# Changing a nanobody against receptor-type tyrosine-protein phosphatase beta

The target is a fibronectin type-III domain of human receptor-type tyrosine-protein phosphatase beta.

Target sequence: PSPVKDIGISTKANSLLISWSHGSGNVERYRLMLMDKGILVHGGVVDKHATSYAFHGLTPGYLYNLTVMTEAAGLQNYRWKLVRTA

Starting nanobody, numbered sequentially along the chain: QVQLQESGGGLVQAGGSLRLSCAASGRTDGLAQMAWFRQTPGKEREFVAAIFWNVGLTLYADSVKGRLTISRGNAKNTVSLQMNVLKPDDTAVYYCAASVLRDGPARVYWGQGTQVTVSS

This is the structural model for those sequences.
């Protein structure tokens, strides 16, 4: 599977709304991950039709690694960005 | 609700190797990541390596790339850290961490740590 396209981020003090476009190839699911200095602190999984996901309960002013992973047939790909909450 | 048990630490000469292991027990449903951190006195814990449980993705700190390898262990819910070409600067207490996703934010659990000492 290919990475997602066009990751959009709407930031608030304690939440992030993530949007993306489907990449090429087969996708069975998307995995959303927020990491704090390497440790996974928030995550979620959505089906292949989803193009958005919201994280809640975040720490204001904090820098996260947002990783959006595509998974299919035991294979994966991903795209990541650094994002700071308000 | 999750207990982590590290093993494999010890004293080794520079250039040597050690293999650390960590086993997670208790309520491990939803285990999403296991990771290694290390800490020297007077400094903050620093990230060493992580493995994402369901997808097998691994991450490494720049300071350890090529020398340390994280992998799943042979036993259930076990992670290993193979440490090669060890340097005195690798001396630290090594902590295992686990991130568990059930509802809401991840819950992060920590082990008690295992000492690694690298003599020059």
């Amino acid at each position: 599977p290919s990475p997602v396209k066009d990751i959009g981020i709407s930031t608030k003090a304690n939440s992030l709304l993530i949007s993306w476009s489907h990449g090429s190839g087969n996708v069975e699911r998307y995995r959303l991950m927020l990491m704090d200095k390497g440790i996974l602190v928030h995550g979620g999984v959505v089906d292949k039709h989803a193009t958005s996901y919201a994280f809640h309960g975040l720490t204001p002013g904090y820098l996260y690694n947002l990783t959006v992973m595509t998974e299919a047939a035991g294979l994966q790909n991903y795209r990541w960005k650094l994002v700071r909450t308000a | 609700q999750v207990q982590l048990q590290e093993s494999g630490g010890g004293l080794v000469q520079a250039g040597g190797s050690l293999r650390l292991s960590c086993a997670a027990s208790g309520r491990t449903d939803g285990l999403a990541q296991m990771a290694w951190f290390r800490q020297t006195p007077g400094k903050e814990r620093e990230f060493v390596a992580a493995i994402f449980w369901n997808v097998g993705l691994t991450l490494y700190a720049d300071s350890v790339k090529g020398r340390l390898t994280i992998s799943r262990g042979n036993a259930k819910n076990t992670v290993s850290l193979q440490m090669n070409v060890l340097k005195p600067d690798d001396t630290a207490v090594y902590y295992c961490a686990a991130s568990v996703l059930r509802d809401g934010p991840a819950r992060v659990y920590w082990g008690q740590g295992t000492q690694v000492t690298v003599s020059s």

All structures and shifts in binding here are computational predictions, not measurements.

## Trial 1: V55D

Binder V55, in CDR2, lies against target R31 and M69, and its backbone hydrogen-bonds to Q76. Does V55D strengthen, weaken or preserve binding?

It weakens binding greatly, by this estimate, and the starting design stays. No reliable pose emerges, possibly because a charge fits poorly against the target's nonpolar M69.

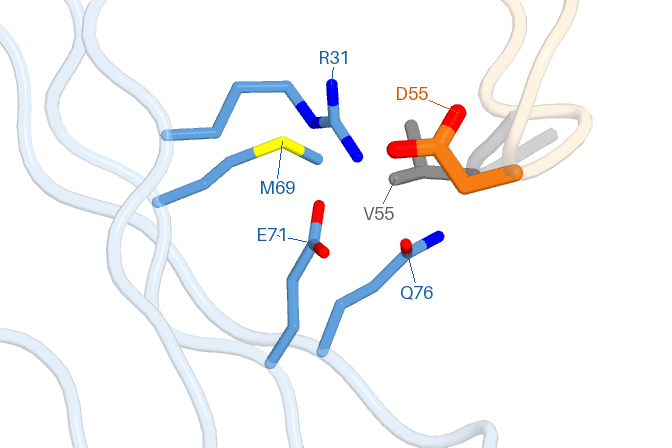
V55D with target R31, M69, E71 and Q76, showing the old side chain gray, the new one orange and target residues blue. The close-ups each come from a single predicted structure, whose polar contacts are dashed; the text counts only contacts that most of the models share.

## Trial 2: A32Y, A50S and N54Y

Binder A32 in CDR1 grazes target L40, while A50 and N54 in CDR2 graze target G38 and R31, respectively. Is this variant an improvement over the starting design?

No, it is a predicted step backward. Binder Y32 hydrogen-bonds to target R31 and touches M33 and L40, while binder S50 and Y54 add little. Binder Q33 and F52 lose their packing against target L40, which may outweigh the gains.

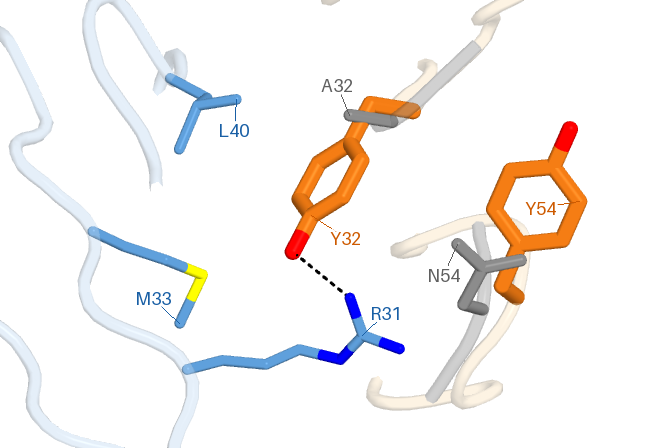
A32Y and N54Y with target R31, M33 and L40.

## Trial 3: V55T, L57N and L101N

In CDR2, V55 touches target R31 and M69, and L57 touches target M69 and Y78. L101 in CDR3 meets target L40 and H42. Is this variant worth synthesizing for tighter binding?

No, it is predicted to bind far worse and cannot be placed confidently. Making these side chains more polar probably removes useful hydrophobic packing.

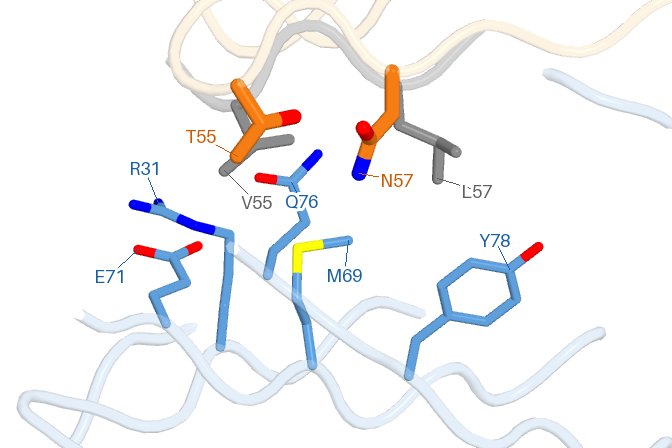
V55T and L57N, laid onto the earlier design's pose, with target R31, M69 and Y78.

## Trial 4: A32P

Binder A32 only brushes target L40. Does A32P make a better or a worse binder?

A much worse binder, as modelled. Proline rests against target L40, but binder V55 loses target R31. The ring may distort the backbone beside binder Q33.

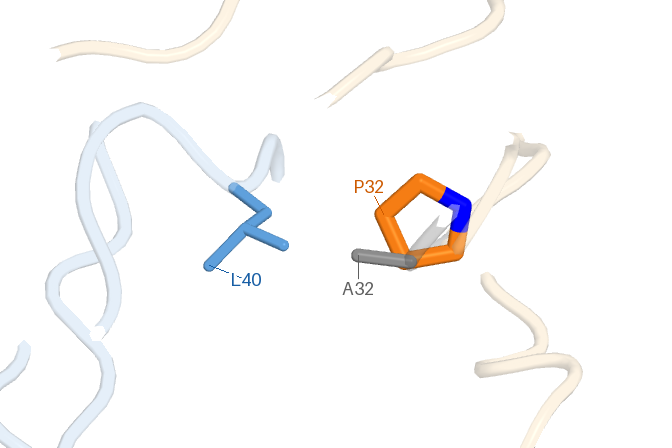
A32P with target L40.

## Trial 5: L101I, A106D and V108L

In CDR3, L101 touches target L40 and H42, A106 contacts target V41 and bonds with its backbone, and V108 touches target I39. Would these changes disrupt binding?

Yes, predicted binding is severely disrupted, leaving no dependable pose. Aspartate beside the target's nonpolar V41 is a plausible cause, though it is not tested alone.

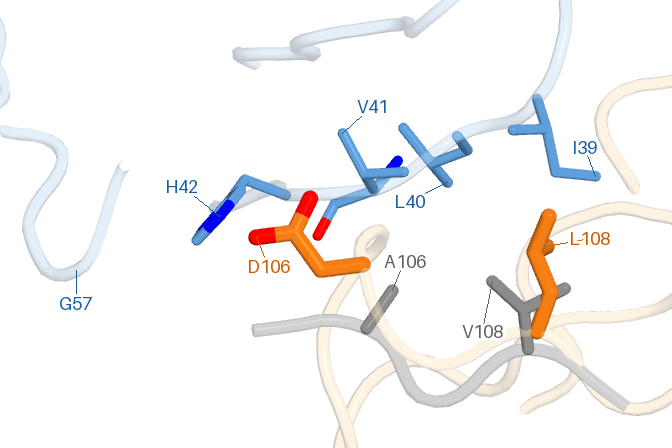
A106D and V108L, laid onto the earlier design's pose, with target I39, L40, V41 and H42.

## Trial 6: A32I

Binder A32 sits just within reach of target L40. Does A32I strengthen, weaken or preserve binding?

It weakens binding sharply, by this estimate, and the pose becomes uncertain. Together with the tyrosine and proline variants, this suggests that the position prefers a small residue.

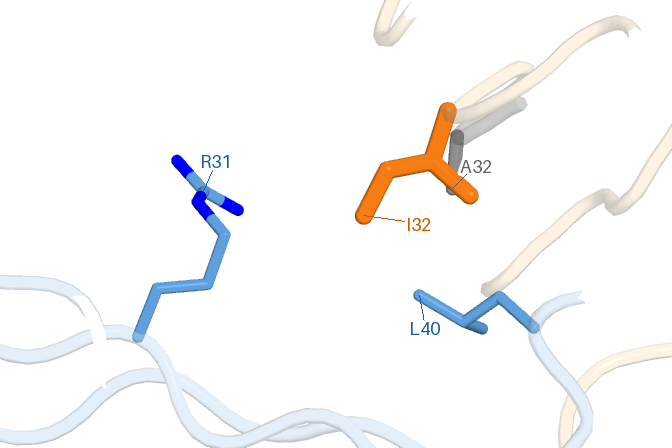
A32I with target R31 and L40.

## Trial 7: G56P

Binder G56, in CDR2, makes no lasting target contact. Is G56P an improvement over the best design so far?

Yes, it is a predicted improvement and is carried forward. Proline settles against target Q76, although binder L57 loses contact with target M69. The added contact may explain the gain, perhaps helped by a stiffer loop.

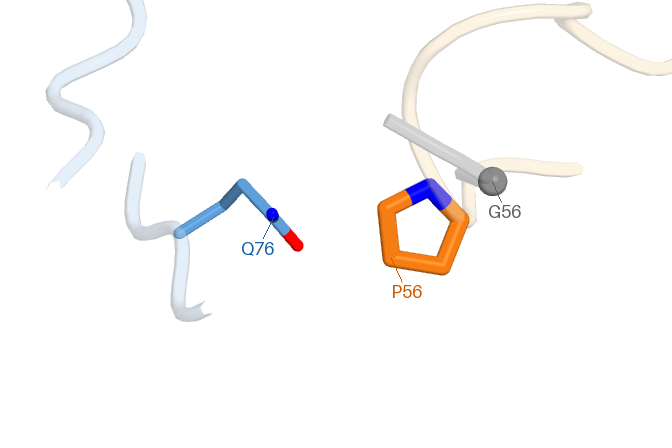
G56P with target Q76.

## Trial 8: N54E, S99A and P105R

Binder N54 now has no consistent contact. In CDR3, S99 touches target L40 and hydrogen-bonds to its backbone, and P105 meets target H42. Is this variant worth making for tighter binding?

Yes, likely so: predicted binding improves, and all three changes are kept. Binder E54 forms a salt bridge with target R31, binder R105 still meets target H42, and binder G104 gains a backbone hydrogen bond with target G43. The new bonds may outweigh the loosening at target L40, which binder A99 only grazes and L101 leaves.

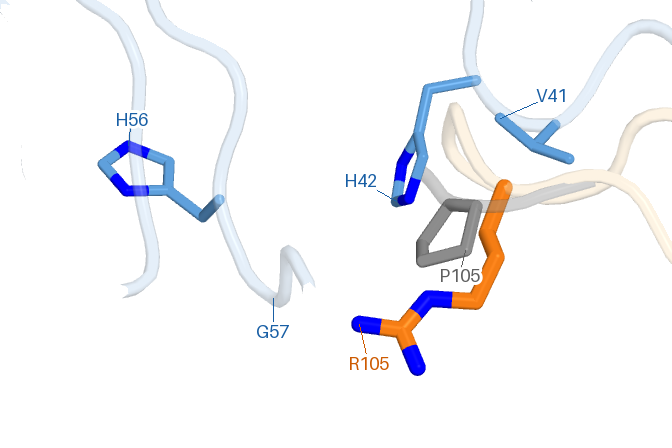
P105R with target V41, H42, H56 and G57.

## Trial 9: W53M, L57F and V108I

Binder W53, in CDR2, has no regular contact. In this comparison binder L57 touches target M69 and Y78, and binder V108 touches target I39. Do these changes make a better or a worse binder?

A better binder, by prediction, and all three are carried forward. Binder F57 spans target M33, T67, M69 and Y78, while binder L101 gains packing against target L40 and H42. Binder I108 keeps target I39, and binder M53 stays uninvolved. Aromatic rings pack well against methionine, so F57 may contribute, but its effect is not isolated.

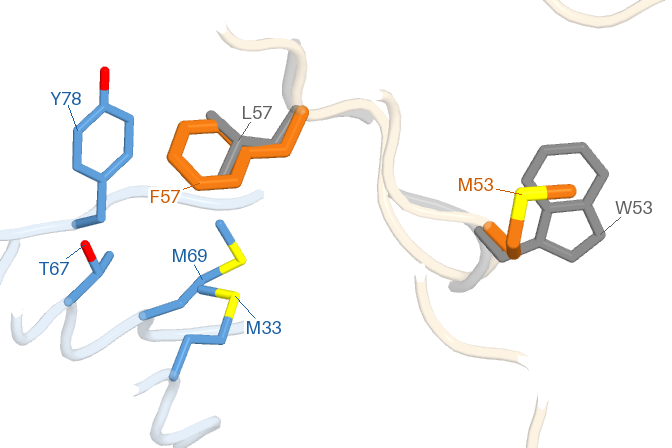
L57F and W53M with target M33, T67, M69 and Y78.

## Trial 10: A35M, V55E and A99V

Binder A35 in CDR1 skims target I39, binder V55 touches target R31 and M69, and binder A99 skims target L40. Would these changes disrupt binding?

Yes, modelled binding suffers badly, with no trustworthy pose. Glutamate may repeat the problem of V55D, and enlarging the alanines could add crowding.

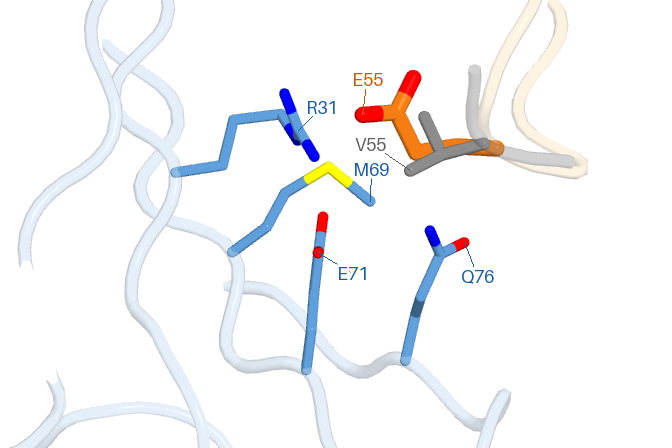
V55E with target R31, M69, E71 and Q76.

## Trial 11: Q33I, R105L and I108Y

Binder Q33, in CDR1, hydrogen-bonds to the target backbone at G38 and L40 and touches I39 and L40. Binder R105 and I108 meet target H42 and I39, respectively. Do these changes strengthen, weaken or preserve binding?

They weaken it greatly, by this estimate. Binder I33 touches target M35 and L40 but cannot make glutamine's hydrogen bonds, a likely cost. Binder F52 and F57 also lose some packing. Binder L105 and Y108 keep their partners, and the tyrosine adds a bond to the target's L40 backbone.

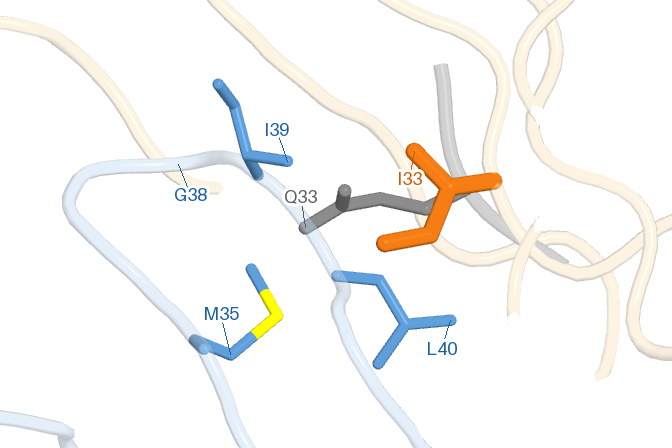
Q33I with target M35, G38, I39 and L40.

## Trial 12: Q33V, F52I and P56E

Binder Q33 bonds to the target backbone, F52 in CDR2 covers target M33, M35 and L40, and binder P56 meets target Q76. Does this variant improve on the best design so far?

No, it is a large predicted step backward. Binder V33 lacks the hydrogen bonds, I52 trades target L40 for T67, and binder E56 finds no stable partner. Binder E54 also approaches target E71, so repulsion may compound the losses.

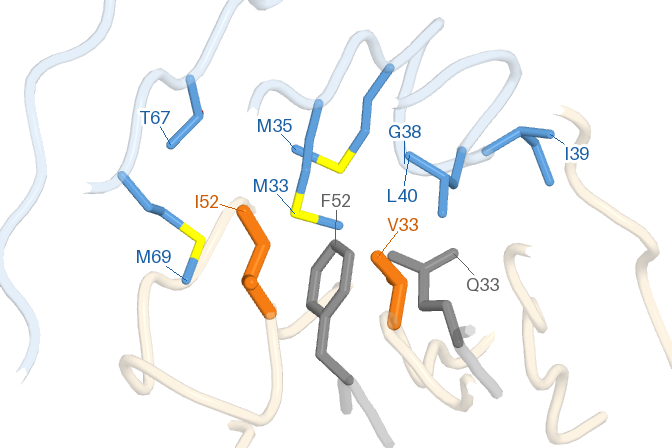
Q33V and F52I with target M33, M35, G38, L40 and T67.

## Trial 13: F52W, V55I and D103S

Binder F52 covers target M33, M35 and L40, binder V55 touches target R31 and M69, and D103 in CDR3 has no persistent contact. Is this variant worth synthesizing for tighter binding?

Probably not; predicted binding is about the same, and the changes are not kept. Binder I55 holds valine's contacts, W52 retains the methionines, and S103 stays free. Some packing is lost, but similar hydrophobic side chains seem tolerated.

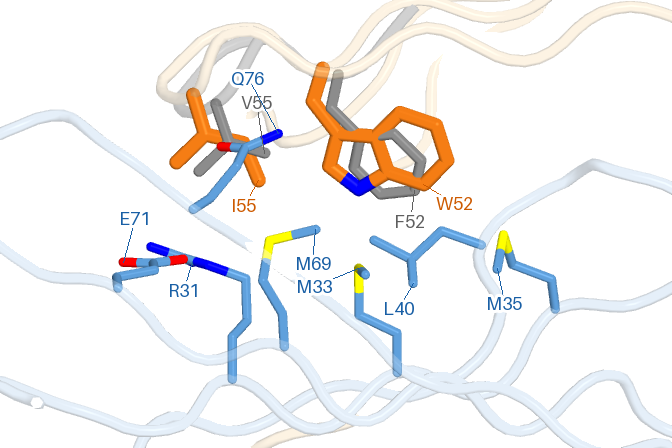
V55I and F52W with target R31, M33, M35, L40 and M69.

## Trial 14: F52V, P56N and I108K

Binder F52 lies over target M33, M35 and L40, while binder P56 and I108 meet target Q76 and I39, respectively. Is the result a better or a worse binder?

A worse binder, as computed. Binder V52 reaches only target M33, binder N56 loses target Q76, and binder K108 still touches target I39. Valine may be too small to cover the hydrophobic patch.

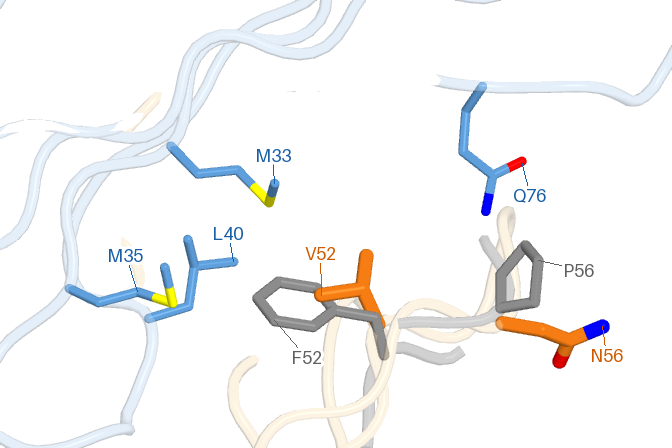
F52V and P56N with target M33, M35, L40 and Q76.

## Trial 15: V55P, A106G and I108T

Binder V55 touches target R31 and M69, while binder A106 and I108 rest on target V41 and I39, respectively. Would these changes disrupt binding?

Yes, predicted binding weakens. Binder P55 adds target E71 and Q76, but the salt bridge to target R31 disappears. Binder G106 keeps its backbone bond without alanine's packing, and T108 still meets target I39. Either loss could matter.

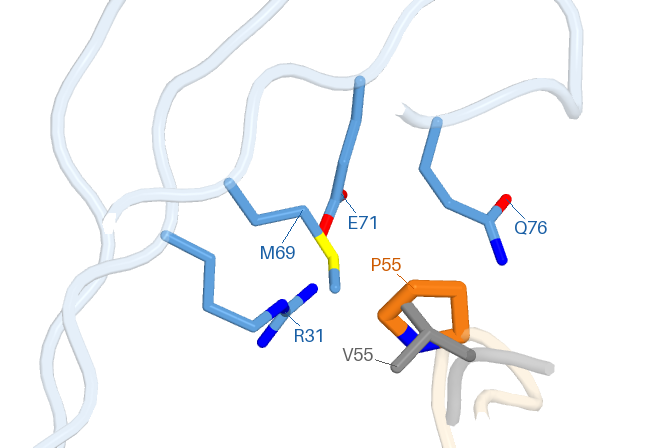
V55P with target R31, M69, E71 and Q76.

## Trial 16: P56R

Binder P56 rests against target Q76. Does P56R strengthen, weaken or preserve binding?

It preserves binding, by this estimate, and proline stays. The backbone of binder R56 hydrogen-bonds to target Q76, suggesting that engaging this residue matters more than proline's rigidity.

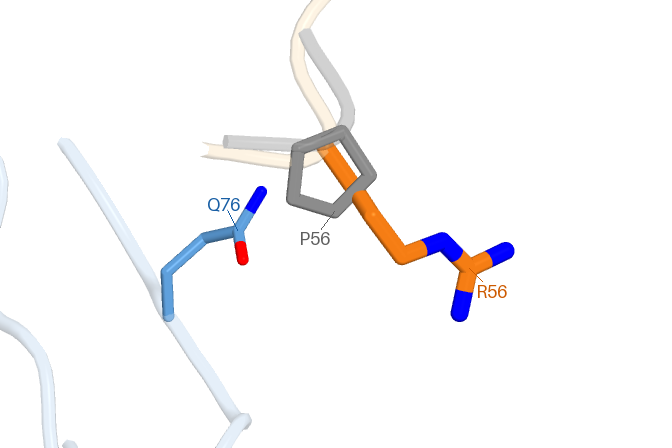
P56R with target Q76.

## Trial 17: V55P

Binder V55 sits against target R31 and M69. Is V55P alone an improvement over the best design so far?

No, it is a predicted step backward. Proline again adds target E71 and Q76, but binder E54 loses its salt bridge and F57 loses target T67. Binder P56 swaps its packing on target Q76 for a backbone bond. The ring probably reshapes CDR2 at its neighbors' expense.

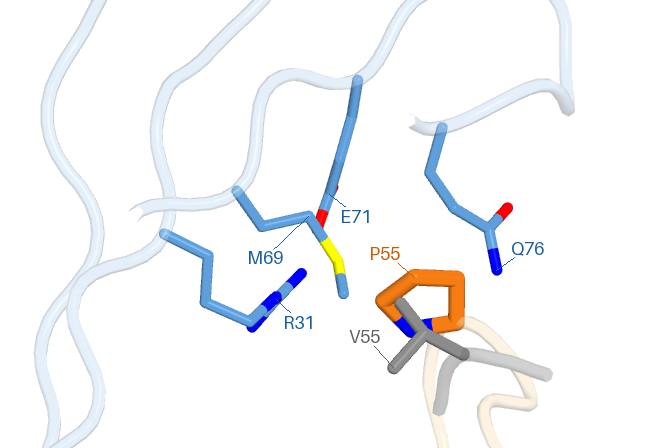
V55P alone with target R31, M69, E71 and Q76.

## The resulting design

The best design comes from trial 9 and carries W53M, N54E, G56P, L57F, S99A, P105R and V108I. It is predicted to bind far better than the start, with a confidently modelled interface.

Final sequence: QVQLQESGGGLVQAGGSLRLSCAASGRTDGLAQMAWFRQTPGKEREFVAAIFMEVPFTLYADSVKGRLTISRGNAKNTVSLQMNVLKPDDTAVYYCAAAVLRDGRARIYWGQGTQVTVSS

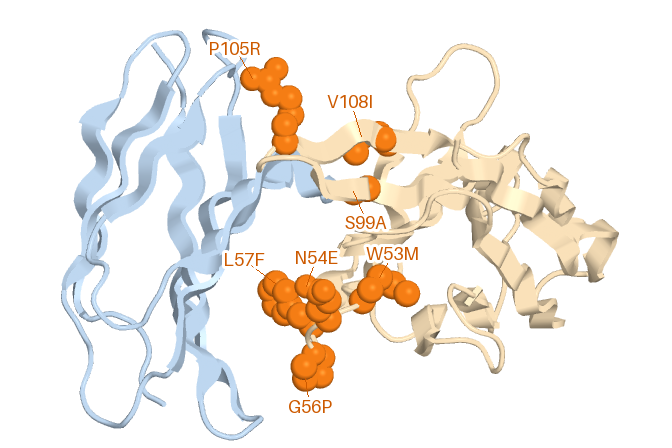
The final complex, with the target pale blue, the binder pale orange and side chains that differ from the start as orange spheres.

## What this target wants from a binder

The predictions favor hydrophobic cover over the target's exposed strands. Aromatic residues at binder positions 52 and 57 suit the patch of target M33, M35, L40, M69 and Y78. Valine or isoleucine suits position 55, and nonpolar residues at 37, 101 and 108 cover target I39, L40 and H42.

The favored design also has polar anchors. Binder Q33 bonds to the target backbone at G38 and L40, binder G104 and A106 pair with the backbone of target G43 and V41, and binder E54 offsets the charge of target R31. Proline or arginine at binder position 56 engages target Q76. Many of these preferences are inferred from grouped changes.

The predictions argue against enlarging binder A32, replacing Q33 with a hydrophobic residue, shrinking F52, or putting an acid or proline at position 55. Added contacts tend not to help when they cost an existing hydrogen bond or salt bridge and bring no new polar anchor.